# Substitutions in a minibinder against a BP74 N-terminal domain-containing protein

The target was a BP74 N-terminal domain-containing protein. Its site comprised a stretch of β-strand and the surrounding loops, which were approached by an 81-residue minibinder built from helices and two strands.

Target sequence: MRRTITKVGSLAAVSMFALAVAQPAQAAQSGGAGTRPAAYFEFTDGKDTFVFQLTDPARIKQARDIISGVDKENVGVMGTVVKTPAPYNKPWKYQLAPDSVKFFSMAVEVCDASIAYVNDHLSEVGGALLPNSTWCPWSSKLKREITAP

Starting binder sequence: QELSAEQSERLLARLEERLEQRLPPAESRSITIEALPEPGGGPILLFKFKDAGLSPEQRARRRATVRRIIEEVYAEVAAEQ

Predicted starting complex, target first:
């Protein structure tokens, strides 16, 4: 039996300060925010489907490995609930924080709830339901990548 | 039901022991437990299985067995204060 402990707050290595270089004034420049890759994925809980965004290249690769069948083991989806809708995730009134998403085989059920149940009890999230807003639907299975909206 | 930090440590230790007792050694070695810290409570336990070599039916059966063991141990620890 192997145990892996994820440590929170590991001291980050000192990064070189990236000084903002003055960009030439360009009136026709498209939004630079579109240069960071974002990918969109769908999972099911057996009844409904839910769309989430990933922006971390390693997590995006992991999601694609799961969908392609390279990873048959870690098909469950978890993350932190944010109580605002996302345009790519209709009809749900909430979304997953993209940087919080992880994949797993099985989890303890303290964080288990269906997509619809969270949606119908959203005011309770972070209190009586999902006390830290951490959500790990144990029936979840990553399903497919979808086209960016 | 949320567990305290002390209960969560007990849960993890007891679960590792119980899985090693109840499962063949090859099966228990194929399971990794990741503990994710949670503010104000005990960690969430994520299980990662090395079971890609099993058929989908065999994988589902084994995971169902492990889930029952986890639920039993969780209930025991939760009842102990």

All structures and effects reported here were predicted by computation from the binding interface, and none was measured. Each variant was compared with the template, the best design up to that point.

## The first strand and flanking helices

Isoleucine in place of the binder's Leu12, aspartate in place of Glu34 and serine in place of Arg59 were together expected to leave affinity intact. Position 12 lost its packing on target Arg3, and position 34 its hydrogen bond to target Thr6. In the shifted pose, binder Ser59 and Arg62 engaged target Glu73, possibly compensating. The template was unchanged.

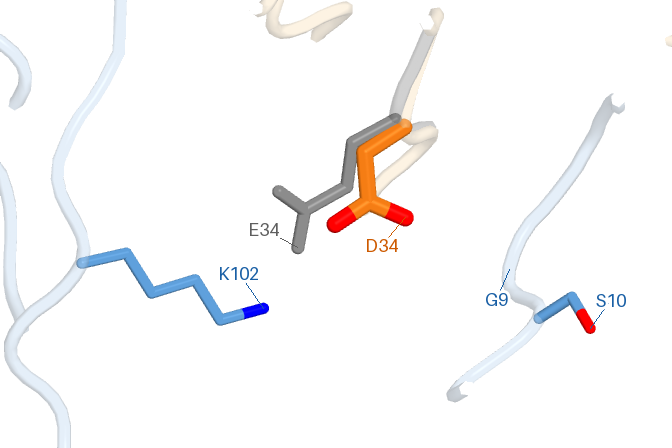
Aspartate in place of Glu34 near target Gly9, Ser10 and Lys102, with the old side chain gray (overlaid on the new pose), the new one orange and target residues blue. Each close-up shows one of several predicted models, with close polar atoms joined by dashes; the text follows the consensus of the predictions, so the two can differ.

With leucine in place of the binder's Ala35, binding was predicted to be about equally good. Alanine had formed backbone hydrogen bonds with target Thr4 and Thr6, whereas leucine only grazed Ile5 and Thr6, suggesting that this pairing contributed little. The substitution was not retained.

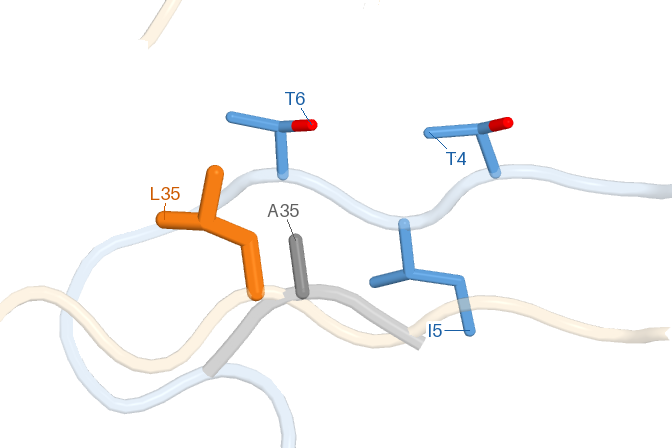
Leucine in place of Ala35, beside target Thr4, Ile5 and Thr6.

The variant combining leucine in place of Ala35 with valine in place of Arg63 behaved as a compromised binder in the model, and could not be placed reliably. Since the leucine alone was neutral, valine was the likelier cause. Binder Arg63, in the third helix, had hydrogen-bonded to the backbone of target Glu73, which valine's side chain cannot do, and had packed against Met106.

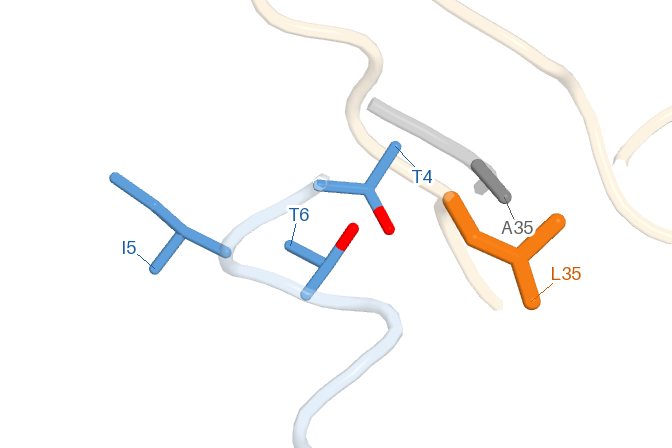
Leucine in place of Ala35 in this variant, with target Thr4, Ile5 and Thr6.

Glutamate in place of Arg67, also in the binder's third helix, was expected to raise affinity. Arginine had lain against target Met106 and Trp138, while glutamate kept only Met106. The pose shifted, trading several polar contacts for others, including a salt bridge from binder Glu34 to target Lys102 and contacts from binder Phe49 to target Glu73 and Asn74. The benefit therefore seemed indirect. This variant became the template.

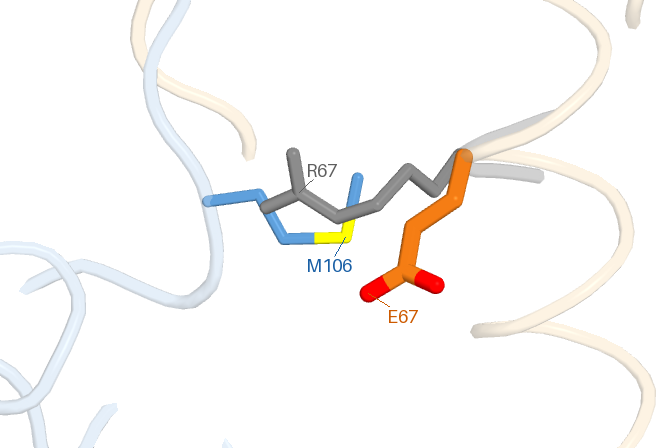
Glutamate in place of Arg67 beside target Met106, with the earlier binder overlaid on the new pose.

## The second helix and the two strands

With tryptophan in place of the binder's Arg29, predicted binding was much worse. Arginine had only brushed the target's N-terminus, whereas tryptophan packed against target Ile5 and Lys7 and formed a backbone hydrogen bond with Lys7. However, the binder moved and its Arg63 lost a salt bridge to target Glu73, so the new contacts may have come at the main site's expense.

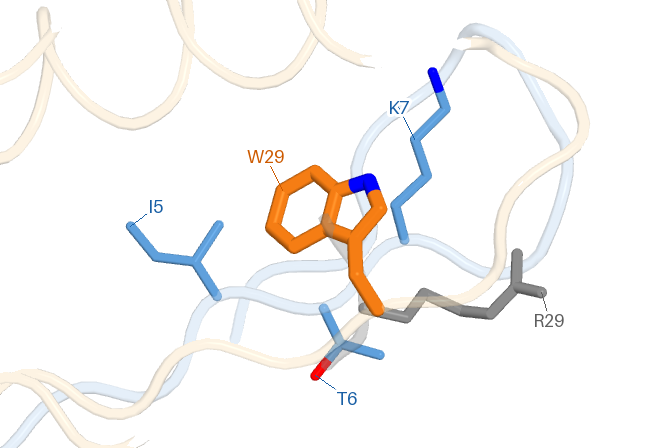
Tryptophan in place of Arg29 near target Ile5, Thr6 and Lys7, with the earlier binder overlaid.

The variant with phenylalanine in place of Leu3, isoleucine in place of Leu19 and tyrosine in place of Phe47 was modelled as a severely compromised binder. Binder position 3 lost a marginal contact with target Glu109, and position 19 remained outside the interface. Tyr47, in the binder's second strand, preserved the backbone pairing with target Ser105 and Met106. The contacts did not explain the decline.

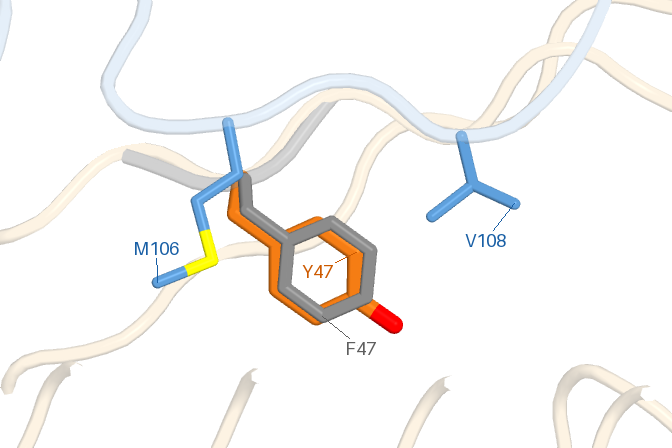
Tyrosine in place of Phe47, beside target Met106 and Val108.

Isoleucine in place of the binder's Ser28, valine in place of Arg29 and arginine in place of Thr32 were expected to lower affinity sharply. No dependable pose emerged, although the original residues had made little or no target contact. Two β-branched side chains may have destabilized the second helix, but no substitution was tested alone.

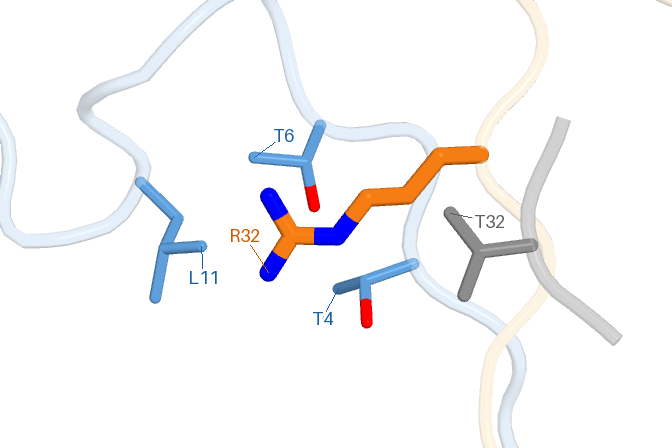
Arginine in place of Thr32, with target Thr4, Thr6 and Leu11.

With asparagine in place of the binder's Thr32, glutamate in place of Ile33 and histidine in place of Phe49, binding was predicted to be far worse, and the pose was uncertain. Of the original residues, only Phe49 had been well engaged, packing against target Glu73, Ser105 and Met106. A more polar ring may have suited that pocket poorly, though the charge added to the first strand could also have mattered.

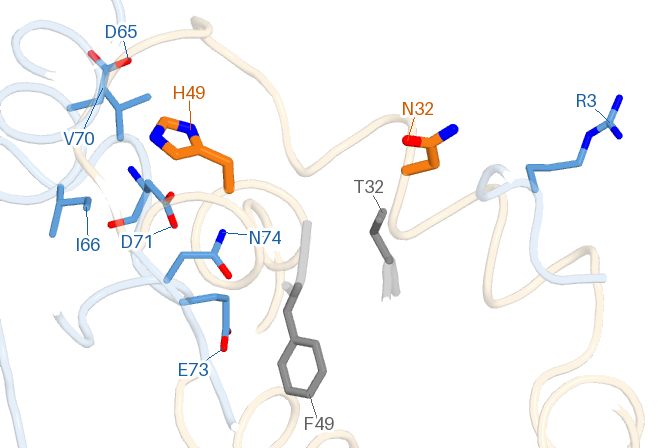
Histidine in place of Phe49 and asparagine in place of Thr32, overlaid on the earlier pose, with target residues including Arg3, Val70, Glu73 and Asn74.

The variant with proline in place of Leu36 behaved computationally as a much weaker binder. Leucine, in the binder's first strand, had rested on target Met78, while proline made no lasting contact. The pose shifted and binder Glu38 lost its hold on target Asn132. Proline, which restricts the backbone and lacks an amide hydrogen, probably distorted the strand and the following loop.

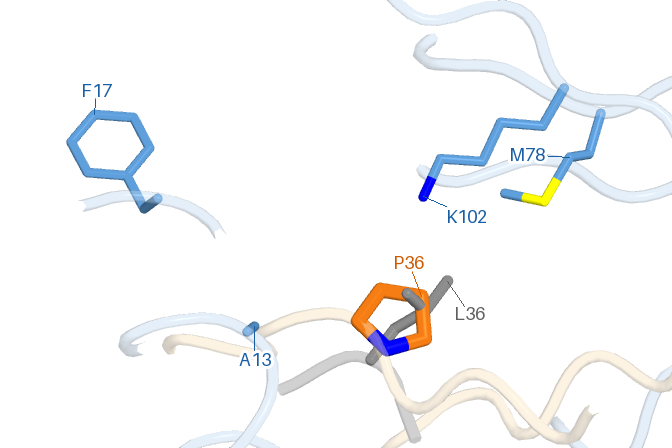
Proline in place of Leu36, with target Ala13, Phe17, Met78 and Lys102.

## The Met106 surface and the loop between strands

Serine in place of the binder's Phe49, lysine in place of Glu67 and phenylalanine in place of Ile70 were expected to reduce affinity greatly. The complex could not be modelled with confidence. Positions 49 and 67 had covered target Met106, and position 70 target Val108. Lost nonpolar bulk, reversed charge or crowding could each have disrupted this patch.

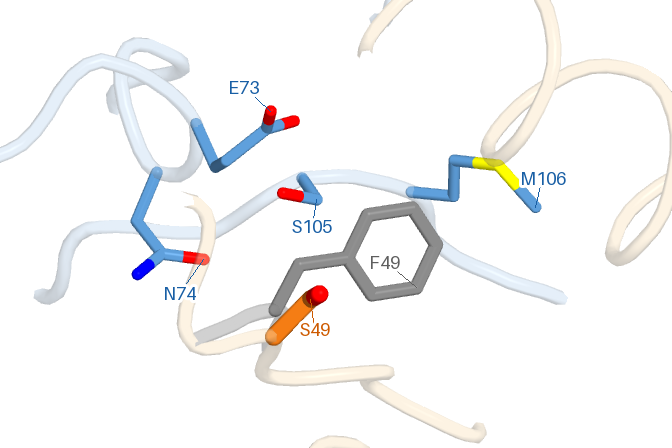
Serine in place of Phe49, overlaid on the earlier pose, with target Glu73, Asn74, Ser105 and Met106.

With tryptophan in place of the binder's Arg29, asparagine in place of Ala35 and threonine in place of Glu38, predicted binding was worse. In a shifted pose, Trp29 again reached target Lys7, and Asn35 paired with the backbone of target Met1. The shorter Thr38 touched target Pro131 but lacked glutamate's hydrogen bonds to Asn132 and Thr134. Tryptophan had already been unfavorable alone, so the loop's share of the loss was unclear.

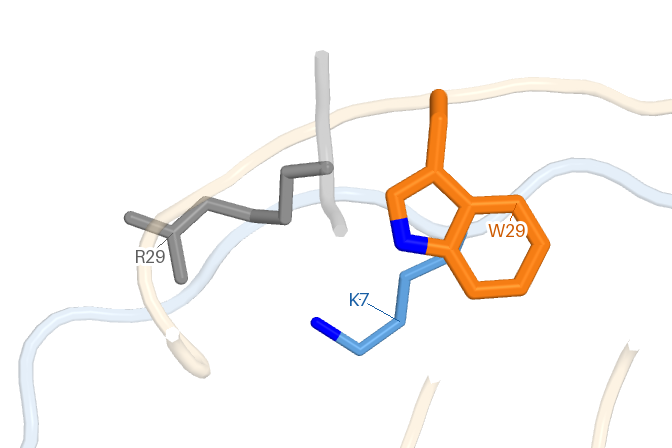
Tryptophan in place of Arg29 beside target Lys7, with the earlier binder overlaid.

The variant with valine in place of Ile31, leucine in place of Ala35 and alanine in place of Pro37 was modelled as a compromised binder. None of these positions gripped the target before or after. The pose nevertheless moved, and binder Glu38 lost its hydrogen bond to target Asn132, perhaps because the loop was less constrained without proline.

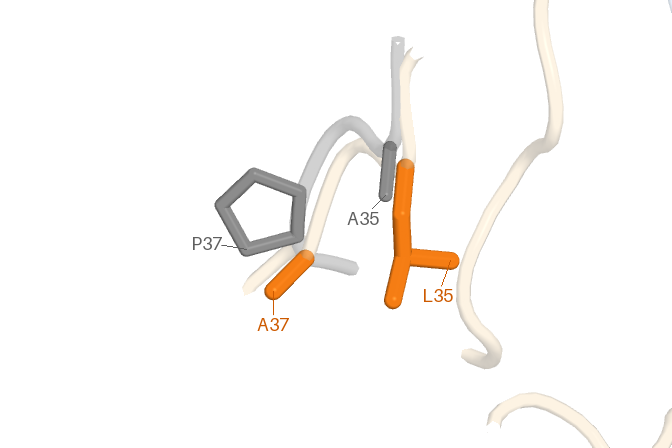
Leucine in place of Ala35 and alanine in place of Pro37, with the earlier binder overlaid and no target residue close enough to draw.

Tryptophan in place of the binder's Glu34, phenylalanine in place of Lys48 and threonine in place of Phe49 were expected to lower affinity substantially, and gave no reliable pose. Lys48 had only skimmed the target, but the other substitutions removed the side chain that formed a salt bridge with target Lys102 and the ring that covered target Met106. Either loss could have contributed.

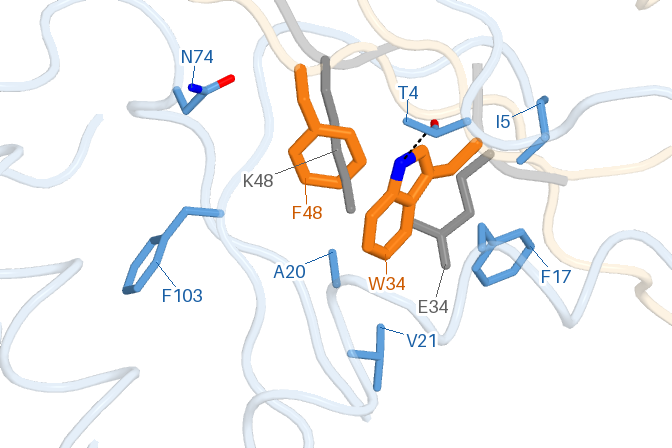
Tryptophan in place of Glu34 and phenylalanine in place of Lys48, with target residues including Thr4, Phe17, Asn74 and Phe103.

With glutamine in place of the binder's Glu38 and histidine in place of Lys48, binding was predicted to be better. Glutamine kept the hydrogen bond to target Asn132, though not that to Thr134. Where lysine had hardly engaged, histidine bonded to the backbone of target Phe103 and packed against Phe104. The pose adjusted, and binder Phe49 regained a backbone bond to target Ser105. Histidine's polar ring plausibly suited this strand edge, although its effect was not isolated. Both substitutions entered the template.

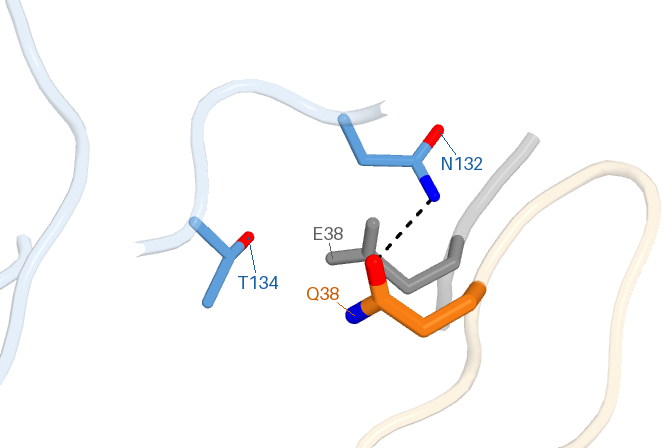
Glutamine in place of Glu38, with target Asn132 and Thr134.

## The Glu73 and Glu109 flanks

The variant with arginine in place of Thr32 and asparagine in place of Arg62 behaved as a poorer binder in the prediction. Binder position 32 made no persistent contact in either form. The short, neutral Asn62 lost arginine's salt bridge to target Glu73, a plausible cause, while the pose shifted and binder Pro39 stopped packing against target Asn132.

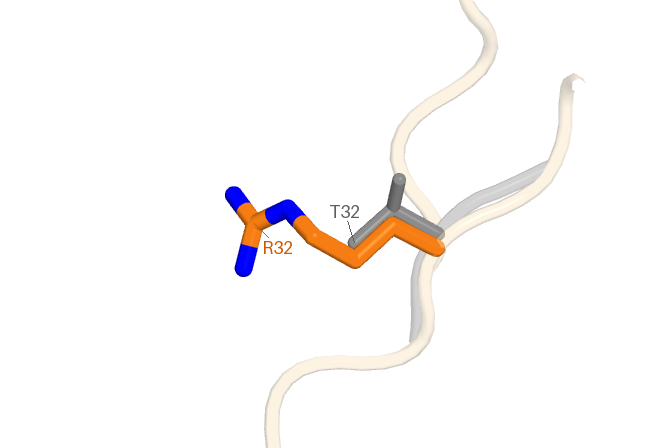
Arginine in place of Thr32, with the earlier binder overlaid and no target residue near enough to show.

Isoleucine in place of the binder's Phe47, alanine in place of Val66 and arginine in place of Tyr74 were expected to raise affinity. Ile47 preserved the strand pairing and the packing on target Met106, which the smaller Ala66 only grazed. Arg74 exchanged tyrosine's contact with target Val108 for a salt bridge to Glu109, and binder Gln38 gained a hydrogen bond to target Thr134. The new charge pairing may have helped, but the three were only tested together. All were carried forward.

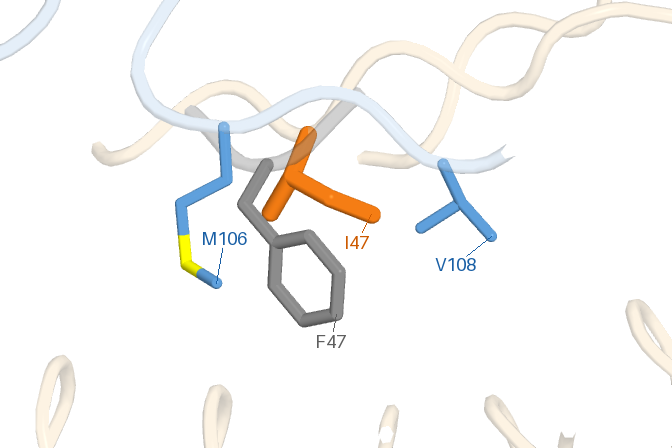
Isoleucine in place of Phe47, beside target Met106 and Val108.

With arginine in place of the binder's Glu2, isoleucine in place of Leu36 and leucine in place of Phe49, predicted binding improved. The long Arg2 side chain packed against target Val110 and Pro131, which glutamate had merely brushed. Ile36 kept contact with target Lys102 but left Met78. Leu49 lost a backbone bond to target Ser105 yet retained phenylalanine's packing partners, suggesting that an aromatic ring was unnecessary there. This variant became the template.

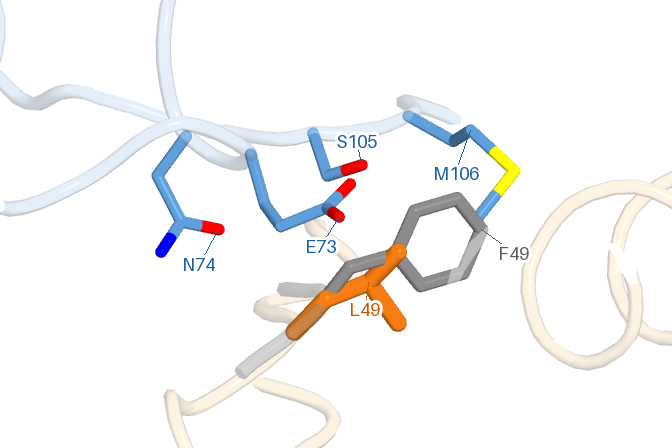
Leucine in place of Phe49, with target Glu73, Asn74, Ser105 and Met106.

## What the predictions favored

That last template was the best design overall, with a confidently modelled interface and far better predicted binding than the starting design.

Final binder sequence: QRLSAEQSERLLARLEERLEQRLPPAESRSITIEAIPQPGGGPILLIHLKDAGLSPEQRARRRATAERIIEEVRAEVAAEQ

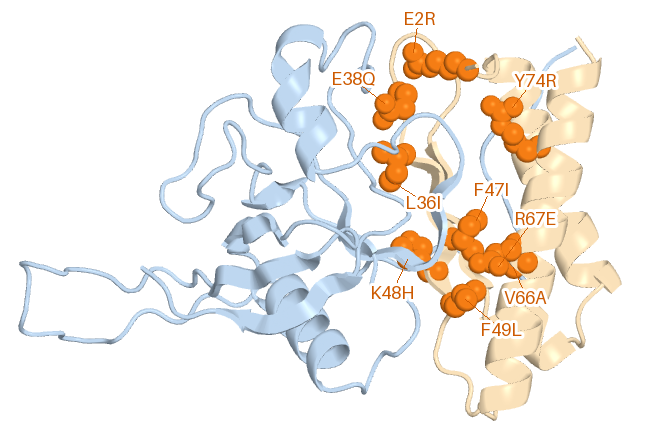
The final complex, with the target pale blue, the binder pale orange and side chains that differ from the start as orange spheres.

The predictions favored a binder strand paired, through positions 45 and 47, with target Ser105, Met106 and Val108. Nonpolar side chains at binder positions 44, 46, 47, 49 and 70 covered the surface around target Met78, Phe104, Met106, Val108 and Cys111, with histidine at 48 against the strand edge. Polar contacts framed this core: binder arginines at 59, 62 and 63 faced target Glu73, arginine at 74 faced target Glu109, glutamate at 34 faced target Lys102, and glutamine at 38 bonded to target Asn132 and Thr134. Glutamate was preferred to arginine at binder position 67.

The clearest features to avoid were proline at binder position 36 and tryptophan at 29. Polar residues at 49 and loss of arginine at 62 or 63 also accompanied weaker predicted binding, though only in combined variants. Added contacts with the target's N-terminal segment brought no predicted gain.